# Substitutions in a minibinder against a flavin reductase family protein

The target was a flavin reductase family protein from Pseudomonadota.

Target sequence: MLAAAISSCTLYSSPTMSLSSTAIEPRRFREALGHYASGITVITSHIEGEPIGFTCQSFHSVSMSPPLVSFSVMTNSASYPKIRRAGRFTVNILSDEQVRISNQFAQRGADKWHDVEWQKSPLGNPIIAGSLHWLDCEIHAEHPAGDHLIVIGEVKALNLQEGASTQPLLYFKGQYRNIAAHGAV

Starting binder sequence: MSELDREIFQEIFEDAVDKVKEGYTPAEAAEEAAIAFNIGDGGMSDEQPDALLEFYKEKMEEYLSQ

This is the structural model for those sequences.
């Protein structure tokens, strides 16, 4: 049924063809990228009495001097326009005990902040209780990149508190993962 | 609905169908597929509009009832 609706379109050849190239199918592209294991973050901000947040896998380091980090966000994001107006955000690096937090901030329209304990960062952004670490940022730059924006933040404060037994929440091939127990070397 | 939104819906729907084939219930599959897409394998994260999420749930139920 869905395929029949698609097949009604008139075919139209593109005049700018590569002789050997094949268009990369989006699902295959996402599958390939899923082989790159990552942590998970929640990007948070606060503006006019409203806490803001969304789950983000695309966190990365950018620069040491000045200390810069990045994330990317789709151009149709509901959360990012509010974060842009605030001009600041906190990166909450999630622990392996925070699958619920990760799921909750990955959904729209629900009360994302239901049963979420948090404290203010130095810049006034939510620091989610139980997070492994956090980085408190001012927006430094934005760069359009296809259907996303690459957002650059300058780190103004950070926390390197190490809890005994805390482990990161990991993401690999579309699934949450944990670090396997290993002896120290 | 923008063209980007339509592409997102289609990808989430196809992922949800695969999850049903793996043994998820239709409701679980739709929710899990939407969450996974929003987390963003390879950095494509963000939330969907509520209307699109409800649309996924309805279309999945329709698909599986056939």
């Amino acid at each position: 049924m869905l395929a029949a609706a698609i097949s009604s379109c008139t075919l139209y050849s593109s005049p700018t063809m590569s002789l050997s190239s094949t268009a990369i199918e989006p699902r295959r592209f996402r599958e390939a990228l899923g082989h790159y294991a990552s942590g998970i973050t929640v990007i948070t901000s606060h503006i006019e009495g409203e806490p803001i947040g969304f789950t983000c896998q695309s966190f990365h380091s950018v620069s040491m001097s000045p200390p810069l980090v990045s994330f990317s966000v789709m151009t149709n994001s509901a959360s990012y326009p509010k974060i842009r107006r605030a001009g600041r955000f906190t990166v909450n690096i999630l622990s392996d005990e925070q699958v619920r937090i990760s799921n909750q901030f990955a959904q729209r329209g629900a009360d994302k902040w239901h049963d979420v304990e948090w404290q203010k960062s130095p810049l006034g952004n939510p620091i989610i209780a139980g997070s492994l670490h956090w980085l408190d940022c001012e927006i430094h730059a934005e760069h359009p990149a296809g259907d996303h924006l690459i957002v650059i933040g300058e780190v103004k404060a950070l926390n390197l508190q190490e809890g005994a037994s805390t482990q990161p929440l990991l993401y690999f091939k579309g699934q949450y993962r944990n670090i396997a127990a290993h002896g120290a070397v | 609905m923008s063209e980007l939104d339509r592409e997102i819906f289609q990808e989430i729907f196809e992922d949800a169908v695969d999850k049903v084939k793996e043994g998820y219930t239709p409701a679980e599959a739709a929710e899990e597929a939407a969450i996974a897409f929003n987390i963003g394998d390879g950095g494509m994260s963000d939330e969907q509009p509520d209307a699109l999420l409800e649309f996924y749930k309805e279309k999945m139920e329709e698909y599986l009832s056939q």

Structures and outcomes alike were computed rather than measured, with binding judged by how a prediction model scored each interface.

## 1. I39->M

In the starting binder, the first template for comparison, I39 on helix 2 rested against target Y171 and Y176. The methionine mutant ranked lower and was set aside. It could not be placed reliably on the target, so its contacts were unknown. A flexible, unbranched chain may have fitted these aromatic rings less well than compact isoleucine.

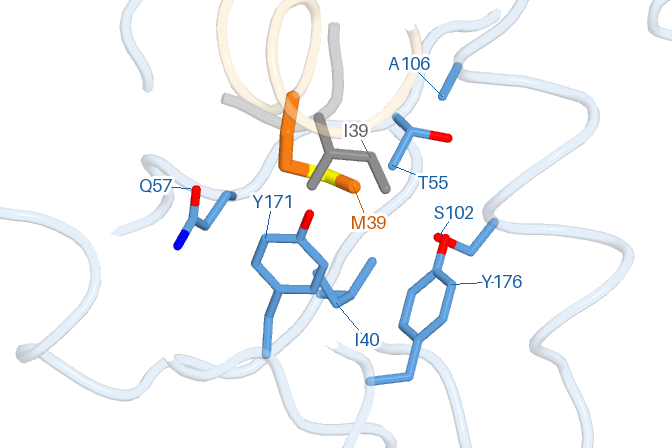
I39->M near target T55, Q57, Y171 and Y176, with the old side chain gray, the new one orange and target residues blue. Dashes in these pictures mark polar contacts in a single prediction; the text counts only contacts that most of the models share.

## 2. I35->H

Binder I35, a turn earlier on helix 2, lay against target N103 and Q107. Histidine was predicted to be harmful, and the template was kept. No dependable binding arrangement emerged. The flat, polar ring was possibly a poor replacement for an aliphatic packing surface.

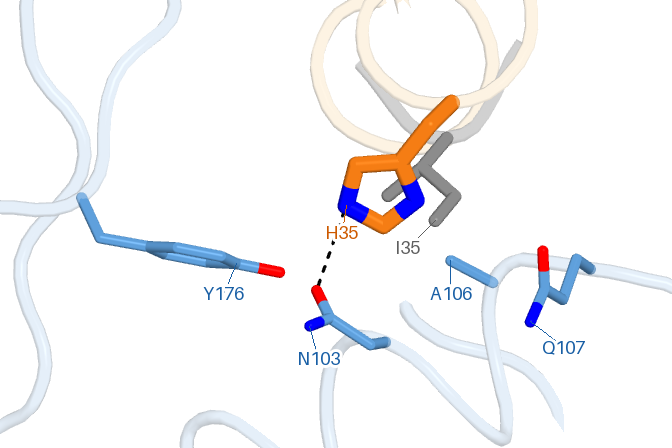
I35->H with target N103, A106, Q107 and Y176.

## 3. D5->N/D41->N

Binder D5 on helix 1 hydrogen-bonded to target N76, while D41 on helix 2 only grazed target R30. The double mutant ranked about level with the template and was not adopted.

N5 kept the bond to N76. The binder shifted, and N41 packed against target M74 and H148, making backbone hydrogen bonds with both. Binder E47 lost contact with target A78, so gains and losses may have offset each other.

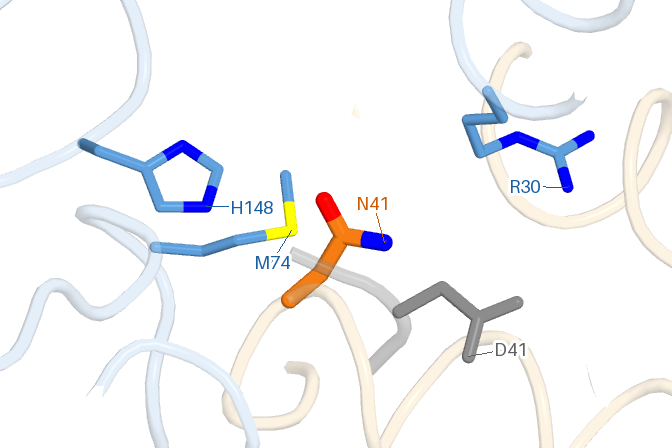
D41->N with target R30, M74 and H148, the old binder superimposed on the new pose.

## 4. I35->H/Q48->E

Binder I35 contacted target N103 and Q107, and Q48, in a binder loop, brushed target R108. Replacing both was inferior by the score, and neither change was kept. The complex was too uncertain to assign contacts. Since H35 alone had been unfavorable, it was the likelier cause, and an added negative charge near R108 did not rescue it.

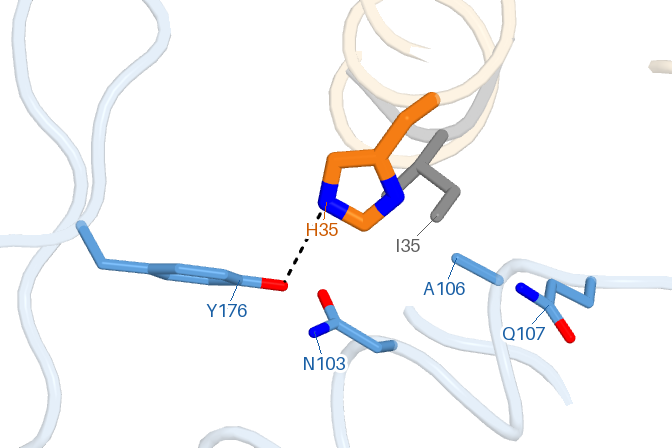
I35->H beside target N103, A106, Q107 and Y176.

## 5. N38->H/G42->R

Binder N38 on helix 2 packed against target A106 and hydrogen-bonded to its backbone, whereas loop residue G42 had no consistent partner. The pair of substitutions was computed to be unfavorable and was dropped. No trustworthy pose was obtained. Losing the amide bond or the flexibility of glycine could have been responsible, but the effects were not separated.

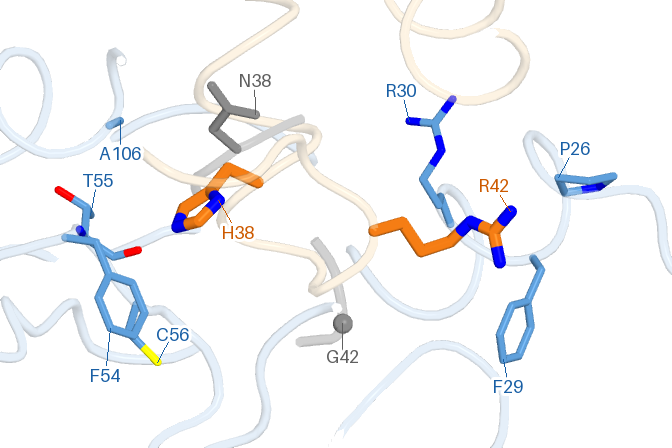
N38->H/G42->R laid onto the earlier design's pose, with target F29, R30, F54 and A106 among the residues shown.

## 6. A36->S

On binder helix 2, A36 made marginal contact with target Y171. Serine was predicted to be harmless but offered no advantage, so alanine stayed. The hydroxyl hydrogen-bonded to Y171, and in a shifted pose binder P49 met target R108 while binder E47 left target A78. The new bond may only have repaid the cost of removing water from the hydroxyl.

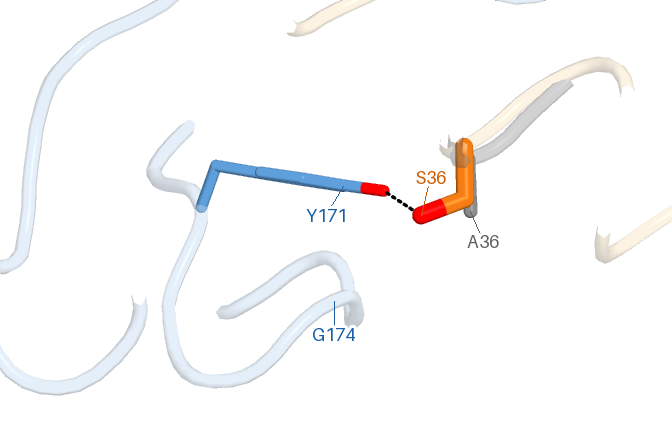
A36->S with target Y171 and G174.

## 7. D41->N/L53->D

Binder D41 lightly touched target R30, and L53 on helix 3 had no lasting target contact. This mutant was superior by the score and became the template.

N41 packed against target M74 and H148, made backbone hydrogen bonds with both, and added a side-chain bond to H148. D53 formed a salt bridge with target R108. As the binder shifted, its S45 gained packing and a backbone bond with target N76, while its F37 left target R30 and its E47 left target A78. N41 had brought no net gain alongside N5, which suggested a role for the salt bridge, although neither substitution was tested alone.

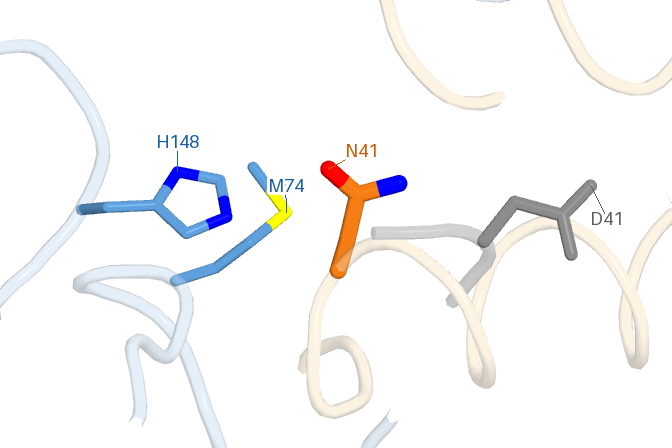
D41->N with target M74 and H148, the old binder overlaid on the new pose.

## 8. D5->H/S45->R

Both binder residues engaged target N76, D5 through a hydrogen bond and loop residue S45 through packing and a backbone-to-backbone bond. The substitutions were together predicted to weaken binding and were not retained. H5 and R45 preserved those interactions, so the contacts did not explain the decline or show which change caused it.

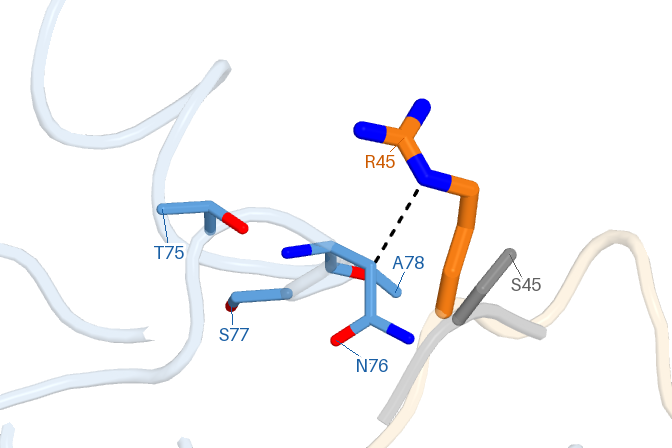
S45->R alongside target T75, N76, S77 and A78.

## 9. I35->N

In this template, binder I35 sat against target A106 and Q107. Asparagine ranked lower, and isoleucine remained. N35 held A106 but lost Q107. Elsewhere, binder I39 gained contact with A106, and binder S45 stopped packing against target N76. Together with the histidine result, this suggested that position 35 needed a nonpolar surface despite its partly polar surroundings.

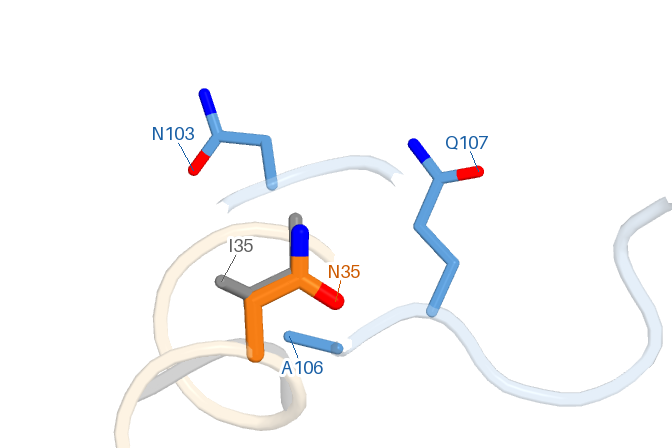
I35->N with target N103, A106 and Q107.

## 10. N38->L

Binder N38 still touched target A106 and hydrogen-bonded to its backbone. Leucine was computed to be unfavorable and was discarded. It preserved the packing but could not form the bond, and binder I35 also lost contact with A106. Because the two side chains are similar in shape, the amide's polar interaction probably mattered.

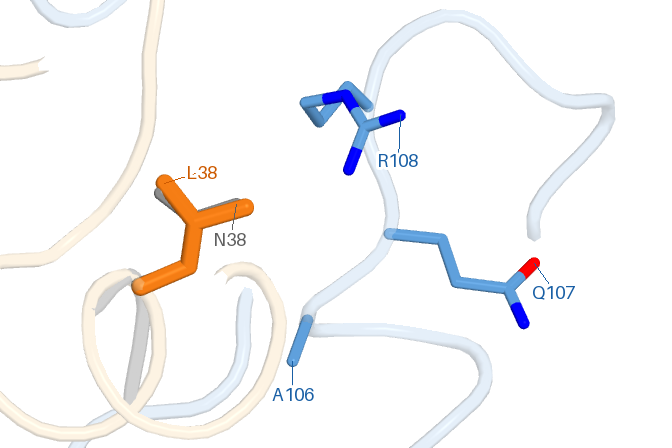
N38->L with target A106, Q107 and R108.

## 11. I39->W

Besides packing against target Y171 and Y176, binder I39 now shared a backbone hydrogen bond with target Q57. The tryptophan mutant ranked far lower, leaving the template unchanged. Its position on the target was unresolved. The indole was probably too bulky, and the earlier loss with methionine implied that shape counted here as well as hydrophobicity.

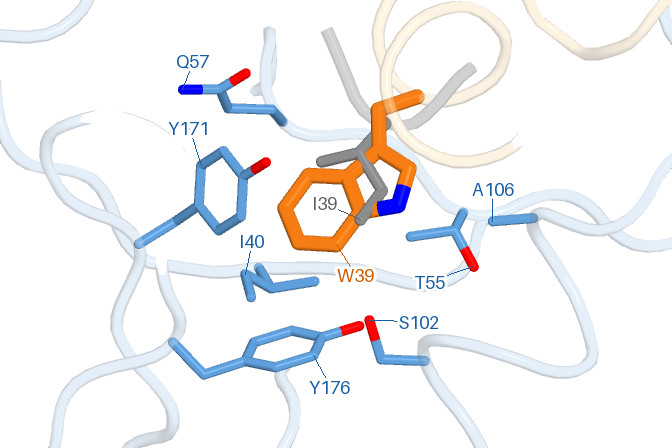
I39->W among target T55, Q57, A106, Y171 and Y176.

## 12. D18->E

Binder D18 on helix 1 formed a salt bridge with target R27. Glutamate was about equivalent by the score and was not taken forward. The longer side chain only skimmed R27, and binder E14 also lost its packing there. These interactions apparently contributed little to the predicted binding.

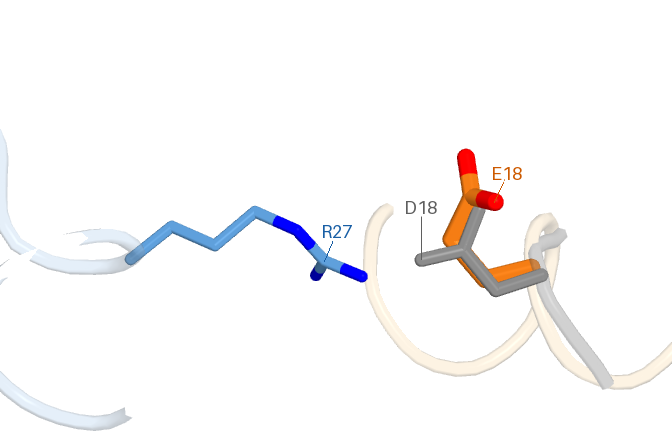
D18->E beside target R27.

## 13. A30->L

Binder A30 on helix 2 had no regular contact with the target. Leucine was predicted to be helpful and joined the template. It made only glancing contact with target R108, so the contacts offered little explanation. The larger side chain may have supported the binder's own packing near that arginine.

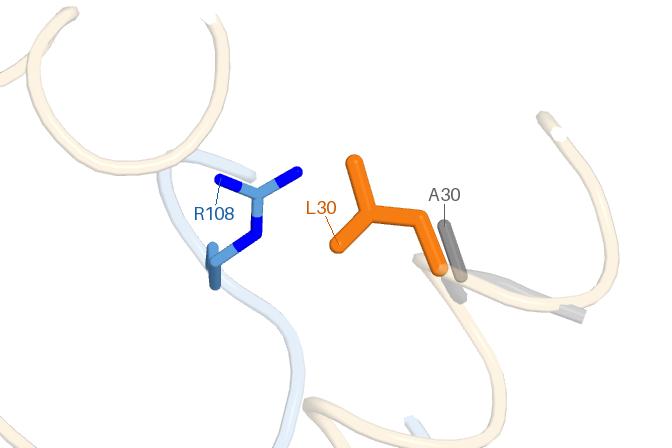
A30->L beside target R108.

## 14. A36->S

In the template carrying L30, binder A36 again lay just within reach of target Y171. The ranking hardly moved with serine, and the substitution was left out. S36 hydrogen-bonded to Y171 as before. In both backgrounds, an additional hydrogen bond had therefore brought no evident computed benefit.

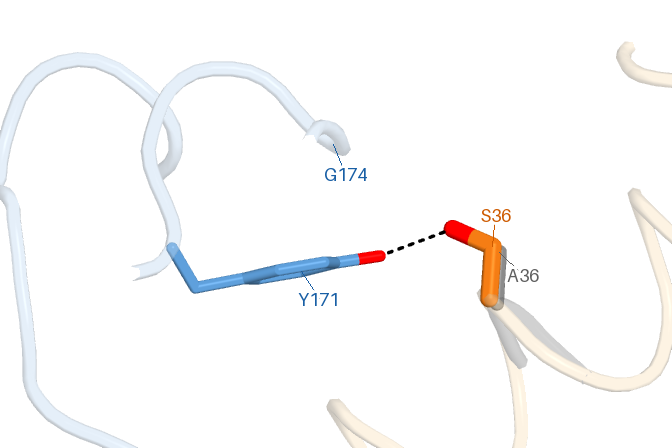
A36->S near target Y171 and G174.

## 15. G40->R

Binder G40, late in helix 2, made faint contact with target Q57. Arginine was predicted to strengthen binding, and this mutant became the template.

R40 packed against target R30 despite the proximity of their positive charges, while binder D15 lost its salt bridges to target R27 and R30. The added packing, or the greater helix propensity of arginine over glycine, may have outweighed these electrostatic costs.

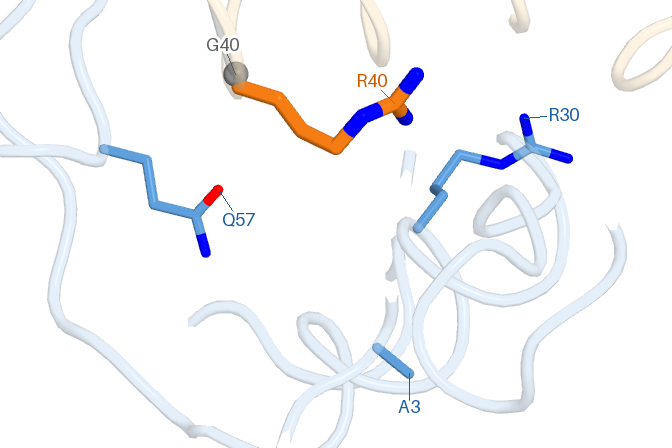
G40->R with target A3, R30 and Q57.

## 16. F37->L

The ring of binder F37 on helix 2 rested on target M74. Leucine was markedly inferior by the score, so phenylalanine was retained.

L37 contacted target R30 instead. Binder N41 lost its side-chain bond to target H148, and binder S45 its packing against target N76. Binder L4 gained contact with target D147, while binder E14 met target R27 but approached the like-charged target E25. The aromatic ring probably both covered M74 and helped position the neighboring contacts.

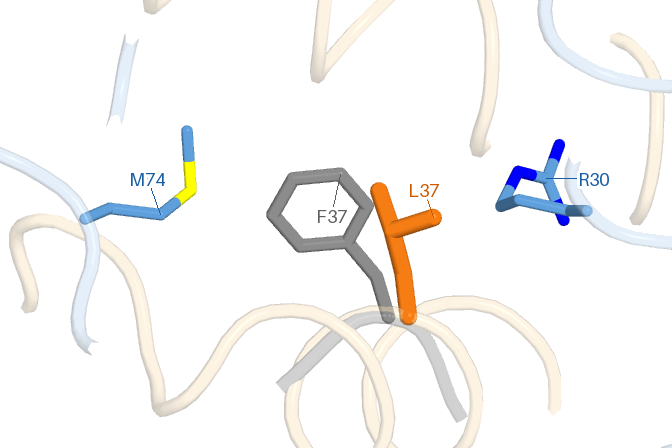
F37->L with target R30 and M74.

## 17. N38->Q/L52->E

Binder N38 packed against target A106 and bonded to its backbone, and L52 on helix 3 lay against target R108. The combination was predicted to be harmful and was not kept.

Q38 preserved both interactions with A106, and E52 added a salt bridge while still packing against R108. However, binder E31 lost its own salt bridge to R108, binder A34 lost its packing there, and binder I35 left A106. The new acid may have competed for the arginine, or the longer amide may have displaced helix 2. Neither could be singled out.

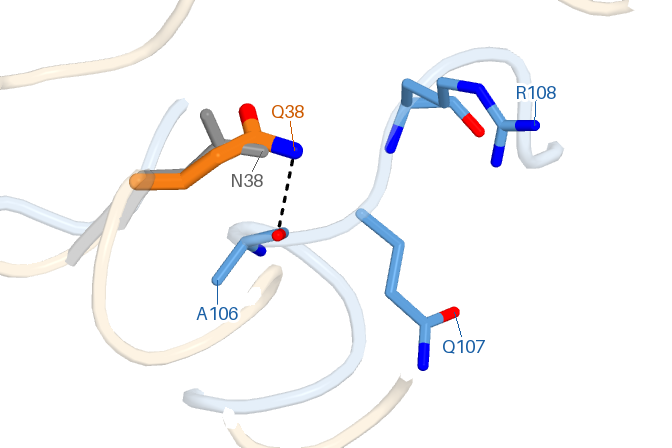
N38->Q with target A106, Q107 and R108.

## The resulting design and the target's preferences

The best design was mutant 15, which carried A30->L/G40->R/D41->N/L53->D. It ranked far higher than the starting binder, and its interface was predicted with confidence.

Final binder sequence: MSELDREIFQEIFEDAVDKVKEGYTPAEALEEAAIAFNIRNGGMSDEQPDALDEFYKEKMEEYLSQ

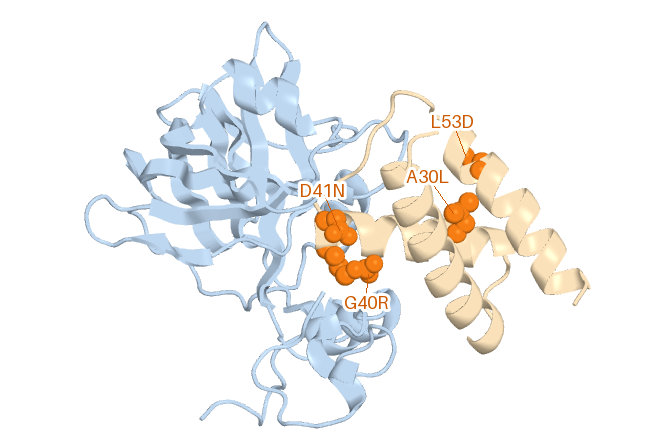
The whole final complex, with the target pale blue, the binder pale orange and side chains differing from the start as orange spheres.

The predictions favored an interface centered on binder helix 2. Its preferred nonpolar residues were a branched isoleucine at 35 against target A106 and Q107, an aromatic ring at 37 against target M74, and a compact isoleucine at 39 against target T55, Y171 and Y176. Short amides supplied the polar contacts, N38 to the target A106 backbone and N41 to target H148.

Around this center, the favored binder paired its backbone with target Q57, M74, N76 and A78. It surrounded target R108 with packing from A34 and L52 and negative charge from E31 and D53, although the benefit of D53 was seen only together with N41. Leucine was preferred to alanine at binder position 30, and arginine to glycine at 40. The helix 1 salt bridges from D15 and D18 appeared more dispensable.

The predictions argued against polar replacements at binder position 35, leucine at 37 or 38, and longer or bulkier side chains at 39. They also disfavored D5->H/S45->R, N38->H/G42->R and N38->Q/L52->E as pairs. Overall, they favored preserving the close fit of helix 2, since an extra hydrogen bond or salt bridge did not by itself ensure a higher rank.